Client: The target is the flagellar assembly factor FliW from Paenibacillus: MVIETLSWGSLNISNNRVYKFPRGVPGFENETQFALIDGEEGPFYYLQSVKNKMVSFLLVDPFLFYPDYEFDLPDHETEELGIKDEVLIRCIVTVREPWDTSTINLLAPVVLNPKNLIGRQIVLNRANYRTKHGLLDFLINQGFKKDGE

The starting minibinder is: GLSLEEDGIAYVPPGRGFKRVTLAGVLEGFKERLGLTDEEYEELRSLYRRLRELLSRVDPDKITPEEARELREVIRRIYEVRRRIVRERLAERQ

A model of the two together, with the target as the first chain:
Amino acid sequence: MVIETLSWGSLNISNNRVYKFPRGVPGFENETQFALIDGEEGPFYYLQSVKNKMVSFLLVDPFLFYPDYEFDLPDHETEELGIKDEVLIRCIVTVREPWDTSTINLLAPVVLNPKNLIGRQIVLNRANYRTKHGLLDFLINQGFKKDGE
Amino acid sequence: GLSLEEDGIAYVPPGRGFKRVTLAGVLEGFKERLGLTDEEYEELRSLYRRLRELLSRVDPDKITPEEARELREVIRRIYEVRRRIVRERLAERQ
Repeated sequence: MVIETLSWGSLNISNNRVYKFPRGVPGFENETQFALIDGEEGPFYYLQSVKNKMVSFLLVDPFLFYPDYEFDLPDHETEELGIKDEVLIRCIVTVREPWDTSTINLLAPVVLNPKNLIGRQIVLNRANYRTKHGLLDFLINQGFKKDGE
Repeated sequence: GLSLEEDGIAYVPPGRGFKRVTLAGVLEGFKERLGLTDEEYEELRSLYRRLRELLSRVDPDKITPEEARELREVIRRIYEVRRRIVRERLAERQ
């Protein structure tokens, strides 16, 4: 599948990396298909709208920064996502200037089923997390140096 | 049974009415979906155990250059190992 992006122009993306988001994501409810793109040097991923090149989210694996991150996923969510054995967890990073003030949203993880290719951003109930957690400066600096040239 | 102290990563089975999401559960699911060998699975667990150890020792306000280098290397290694496994397994299913 070829998708249009602002950052990379036209990209050829494997269908096994295109996820359905039946309800979109909060603030972008009309965007129902996203490609999950690996960053070249990690630890970053991009969630790129298939239909709207202007809609893209920067993601990280939260367990790389907070290995003790954990939460309950209610049964109705696991049933709607079809989760049985594997789930991918990604969290949205908000990049700021200065870049060392960038944050990770642990309250609303993006939950993905890699077998069914269905995803949803889920706001956690009674979690001890916030929408803005600090991201370690050395990791952000490393991740953005290549993109900044 | 599984010991939390032994590897620092625990499987937490789903409770009634919800599924508990943890690093251990995510890694076990990854192993099952992609058919990781015991060696591949242990490599990933060892890397996450190393990462947890490093994070427990650093002061986030005063990370030294050497500590930052160690953290970046472990994180990069985890990312590359996972990415390599996914690519190899998907290529074999063509």

Consultant: None of these binders has been made or assayed, so all structures and binding effects are predictions.

Client: With the starting binder as the template, what does Leu23Ala + Ile75Thr do?

Consultant: It is predicted to be severely damaging. In the template, Leu23 rests against target Phe63 and Pro67, and Ile75 against target Pro43, Leu64 and Leu139. The mutant has no reliable placement, possibly because the smaller side chains leave this hydrophobic surface poorly covered.

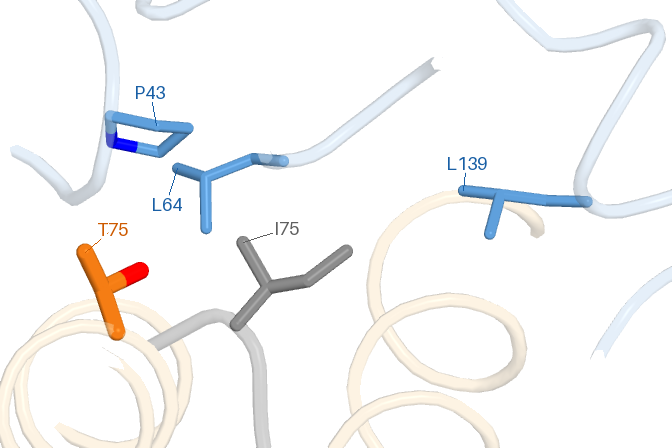
Ile75Thr is shown with the old side chain gray, the new one orange, and target Pro43, Leu64 and Leu139 blue. Dashes in these pictures mark polar contacts in a single prediction; a bond that most other predictions lack is treated as absent in the text.

Client: What about Leu2Glu + Tyr79Trp?

Consultant: That pair is predicted to be tolerated, without gain, so the template stays. Binder position 2 makes no lasting contact either way. Trp79 still lies against target Gly42 and Pro43, trades Tyr45 for Glu41, and hydrogen-bonds to the backbone of Gly42 instead of Gly39, apparently an even exchange.

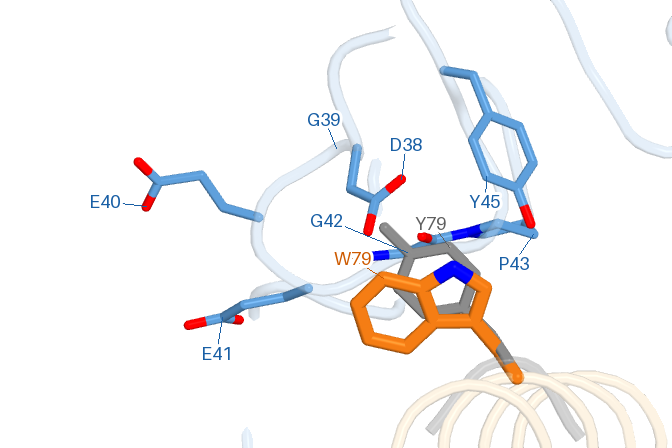
Tyr79Trp is shown beside target Gly39, Glu41, Gly42, Pro43 and Tyr45.

Client: And Phe18Leu + Arg20Glu?

Consultant: This mutant is predicted to be highly damaging. On the template's strand, Phe18 touches target Asp72, and Arg20 forms salt bridges with target Glu70 and Asp72. No credible complex emerges for the mutant. A glutamate facing those acids would plausibly be repelled, though Leu18 may contribute.

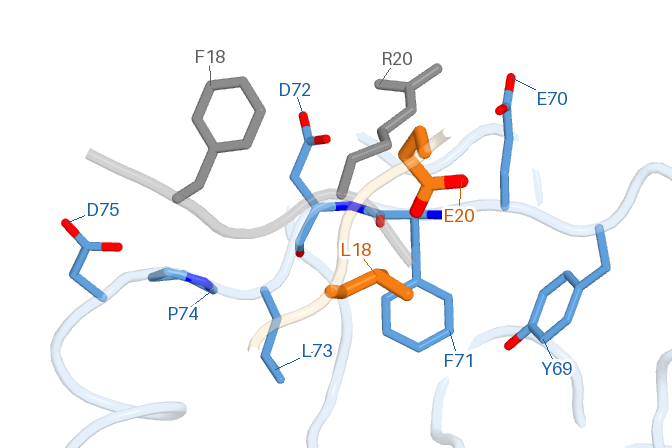
Phe18Leu + Arg20Glu is overlaid on the template's pose near target Glu70, Asp72 and Asp75.

Client: How does Arg20Ala + Phe30Asn fare?

Consultant: It too is predicted to be severely damaging, leaving the binding mode uncertain. Alanine cannot supply Arg20's salt bridges, and asparagine removes the ring that the binder's first helix sets against target Glu86. Either loss could matter.

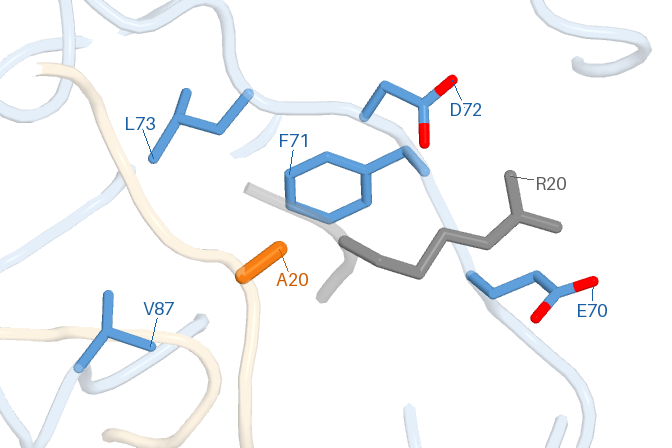
Arg20Ala is superimposed on the template's pose beside target Glu70 and Asp72.

Client: What happens with Tyr11Arg + Lys19Arg?

Consultant: This is predicted to be advantageous, and it becomes the template. In a binder loop, Tyr11 has no stable partner, whereas Arg11 forms a salt bridge with target Asp85. Arg19 keeps the backbone pairing with target Leu73, exchanges contact with Ile83 for Lys84, and hydrogen-bonds to the Lys84 backbone. Both arginines seem suited to this acidic target loop, but their effects cannot be separated.

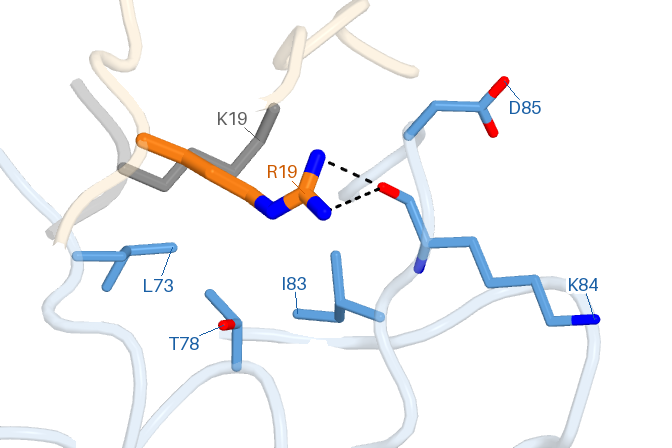
Lys19Arg is shown with target Leu73, Thr78, Ile83, Lys84 and Asp85.

Client: What does Arg11Tyr + Phe18Val do to that template?

Consultant: It is predicted to be damaging. The restored Tyr11 touches target Asp85 but cannot form the salt bridge. Val18 contacts target Asp72 and Pro74, without the hydrogen bond that Phe18's backbone makes to target Asp75. Those missing polar links may explain the decline.

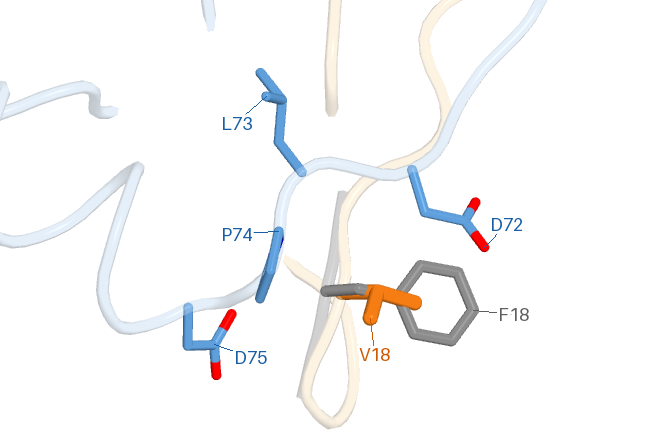
Phe18Val is shown against target Asp72, Pro74 and Asp75.

Client: And Phe18Arg + Leu23Tyr?

Consultant: Together they are predicted to be very damaging, and the binder has no convincing docked position. Arginine might seem a match for target Asp72 and Asp75, but it replaces an aromatic contact. Tyrosine may also be too bulky for Leu23's place against target Phe63 and Pro67.

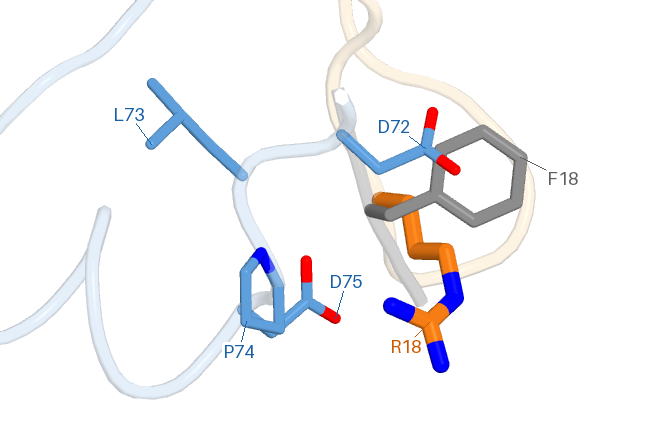
Phe18Arg is shown near target Asp72 and Asp75.

Client: How about Leu2Pro + Tyr79Met?

Consultant: The combination is predicted to be advantageous and is carried forward as the template. Leu2 only grazes target Asp38, and Pro2 has no steady partner. On the binder's third helix, Met79 gives up tyrosine's hydrogen bond to target Gly42 and nestles among Pro43, Tyr45 and Leu64. A flexible hydrophobic chain may fit that patch better, although the whole binder also shifts, gaining and losing contacts elsewhere.

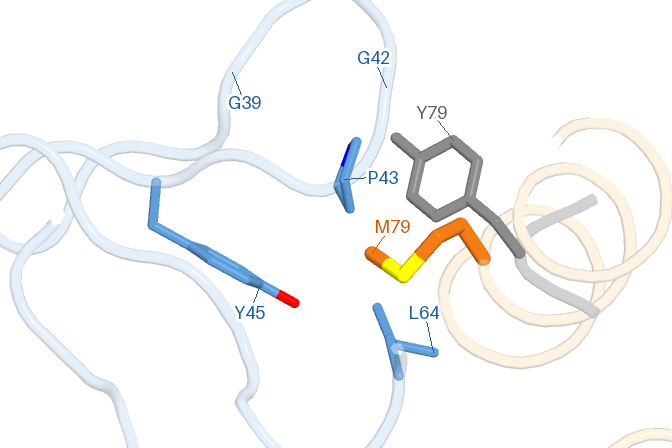
Tyr79Met is shown among target Gly42, Pro43, Tyr45 and Leu64.

Client: What comes of Arg20His + Arg82Tyr?

Consultant: It is predicted to be strongly damaging, with no dependable arrangement of the complex. Besides Arg20's charge, it removes that of binder Arg82, which pairs with target Asp61 and hydrogen-bonds to Tyr45. Any relief from Arg82's closeness to the positive target Arg90 apparently fails to compensate.

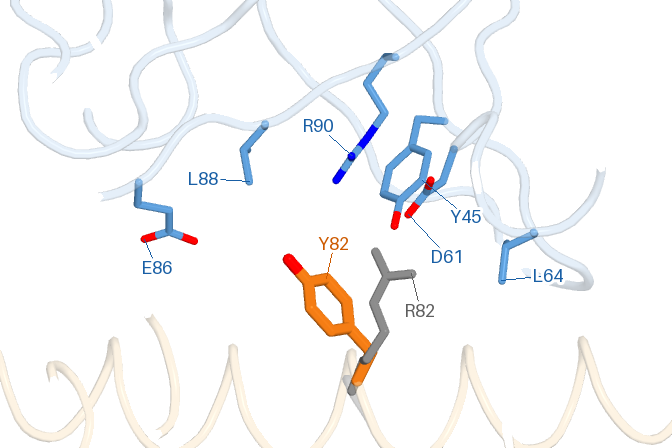
Arg82Tyr is overlaid on the template's pose near target Tyr45, Asp61 and Arg90.

Client: And Arg72Ser + Arg83Tyr, both on the third helix?

Consultant: That mutant is predicted to be damaging. Ser72 keeps contact with target Gln142, loses Gly143 and hydrogen-bonds to the Phe138 backbone. Tyr83 preserves arginine's bond to target Gly42. The binder shifts, however, and lost packing elsewhere, including binder Ile75 against target Pro43, may outweigh new contacts near its N-terminus.

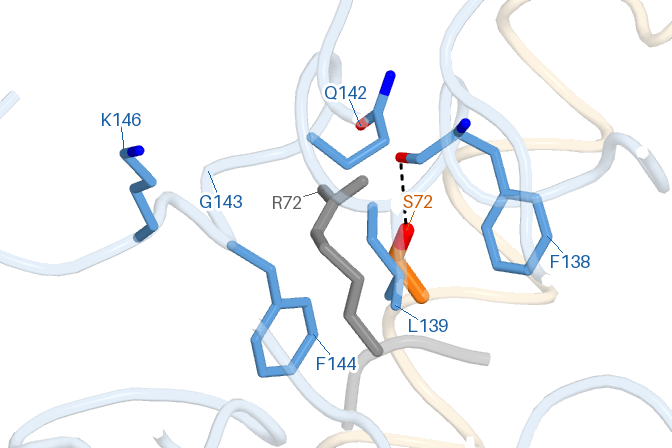
Arg72Ser is shown beside target Phe138, Gln142 and Gly143.

Client: What is the effect of Gly17Ala + Arg19Phe?

Consultant: These substitutions are predicted to be tolerated, leaving the template unchanged. Ala17 loses glycine's hydrogen bonding to target Asp75. Phe19 retains the backbone pairing with target Leu73 and extends its packing from Ile83 to Leu73, Thr78 and Asp85. Loss and gain may cancel.

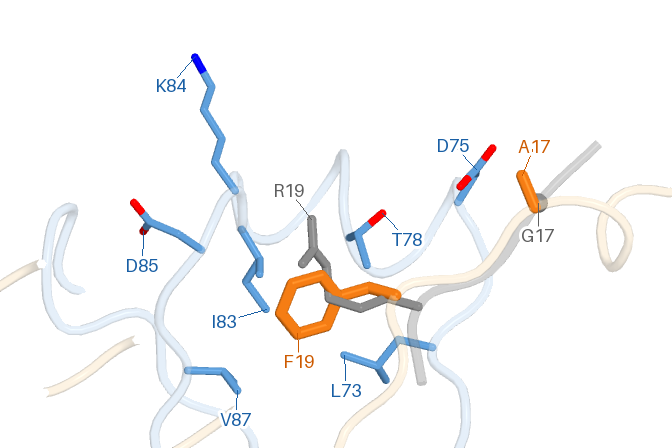
Gly17Ala + Arg19Phe is shown with target Leu73, Asp75, Thr78 and Ile83.

Client: What about Thr22Lys + Arg33Glu?

Consultant: This pair is predicted to be severely damaging, and no trustworthy binding mode remains. Thr22 only brushes the target, but Arg33 forms a salt bridge with target Glu86 and touches Pro114. Reversing that charge is a likely cause, though the new lysine cannot be excluded.

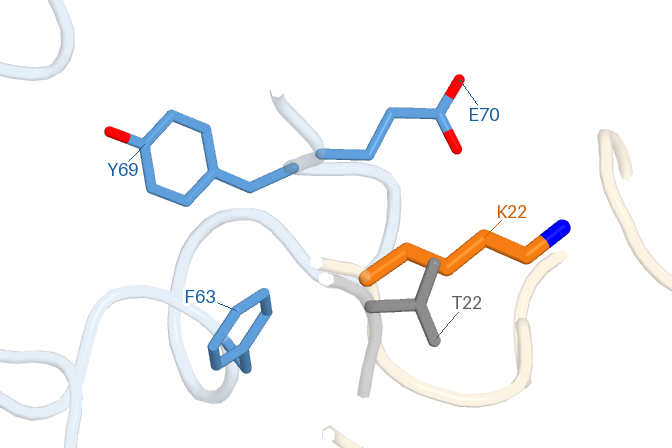
Thr22Lys is shown near target Phe63, Tyr69 and Glu70.

Client: And Arg20Gln + Arg72His?

Consultant: It is predicted to be highly damaging. Gln20 hardly reaches target Glu70 and Asp72, and the salt bridges disappear. His72 stays against target Gly143, swapping Gln142 for Phe144. The lost charge pairing looks the larger change, suggesting that polarity alone is insufficient at binder position 20.

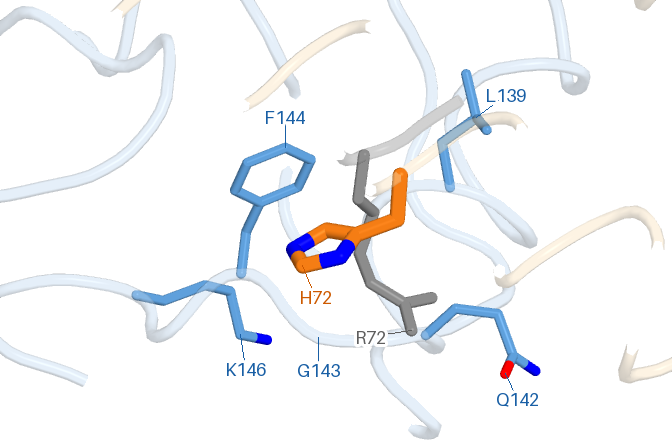
Arg72His is shown beside target Gln142, Gly143 and Phe144.

Client: How does Val12Tyr + Arg19Phe compare with the template?

Consultant: It is predicted to be tolerated but no better, so it is not kept. Val12 skims target Asp75, while Tyr12 finds no lasting contact. Phe19 again keeps the backbone bond and adds packing against target Leu73 and Thr78, so extra contact need not mean stronger predicted binding.

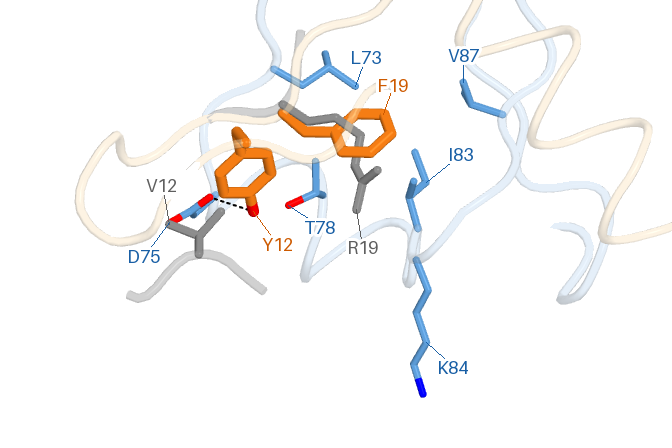
Val12Tyr + Arg19Phe is shown with target Leu73, Asp75, Thr78 and Ile83.

Client: What does Leu23Lys + Leu71Phe do?

Consultant: The mutant is predicted to be very damaging and cannot be placed with confidence. Lys23 brings a charge to the hydrophobic site at target Phe63 and Pro67, probably a poor match. Leu71 has no steady target contact, so the contacts say little about its replacement.

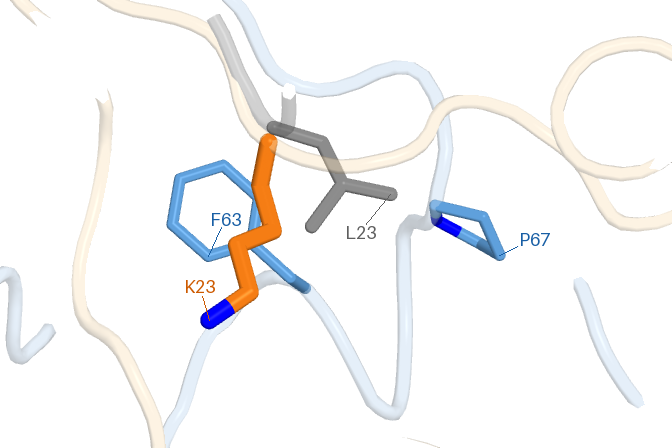
Leu23Lys is shown against target Phe63 and Pro67.

Client: And Arg20Asn + Pro65Met?

Consultant: This is predicted to be strongly damaging. Asn20 loses the salt bridges to target Glu70 and Asp72, and the binder moves. Binder position 65 has no regular target contact before or after, which points toward the arginine's loss, although replacing proline could alter the third helix.

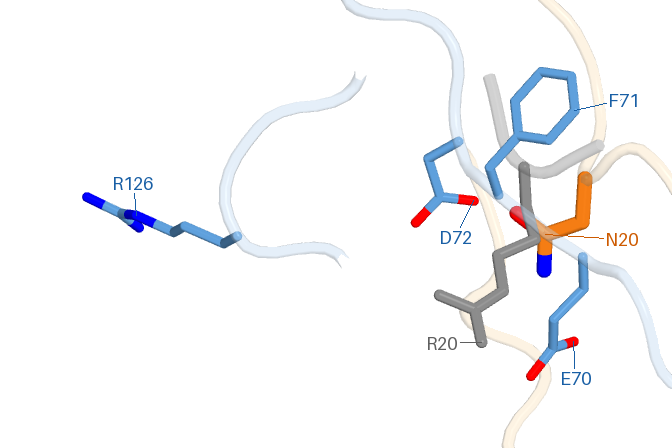
Arg20Asn is shown beside target Glu70, Phe71 and Asp72.

Client: What about Leu51Asn + Leu71Ile?

Consultant: It is predicted to be advantageous and becomes the template. On the binder's second helix, Leu51 leans on target Leu64, whereas Asn51 hydrogen-bonds to that residue's backbone. Ile71 reaches target Leu139, where leucine has no steady contact. The polar bond, the added hydrophobic packing or both may help.

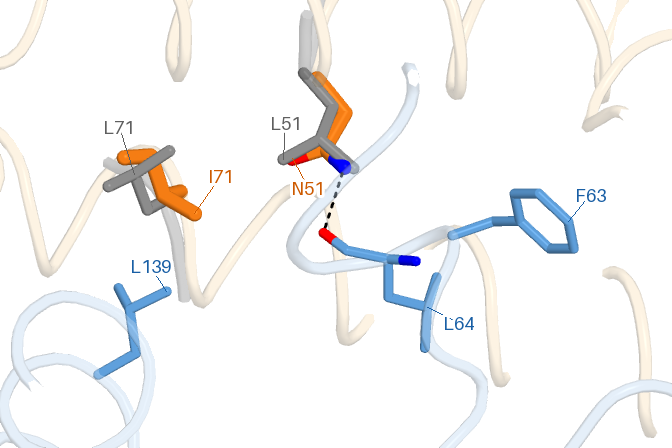
Leu51Asn + Leu71Ile is shown with target Phe63, Leu64 and Leu139.

Client: Which design is best overall?

Consultant: That latest template, which has a confidently modelled interface and is predicted to be far better than the start. It carries Leu2Pro + Tyr11Arg + Lys19Arg + Leu51Asn + Leu71Ile + Tyr79Met: GPSLEEDGIARVPPGRGFRRVTLAGVLEGFKERLGLTDEEYEELRSLYRRNRELLSRVDPDKITPEEAREIREVIRRIMEVRRRIVRERLAERQ

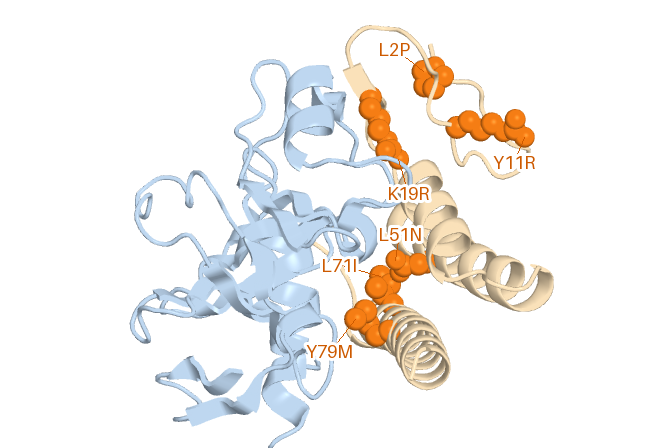
The final complex shows the target in pale blue and the binder in pale orange, with substituted side chains as orange spheres.

Client: So what does FliW want from a binder?

Consultant: The predictions favor a binder strand whose backbone pairs with target Phe71 and Leu73 through positions 21 and 19, with Arg20 facing target Glu70 and Asp72. Binder position 19 accepts arginine or phenylalanine, while Phe18 is best kept. Further arginines at binder positions 11, 33 and 82 suit target Asp85, Glu86 and Asp61, although the Arg11 bridge is not evident in the final complex.

They also favor well-fitted hydrophobic side chains: binder Leu23 against target Phe63 and Pro67, binder Ile75 and Met79 around target Leu64, and binder Ile71 against target Leu139. Binder Asn51 adds a polar link to the target backbone.

Because the substitutions come in pairs, individual roles remain inferences. Still, the predictions argue against replacing binder Arg20, placing acids opposite the target's acids, or making binder position 23 tiny, bulky or charged.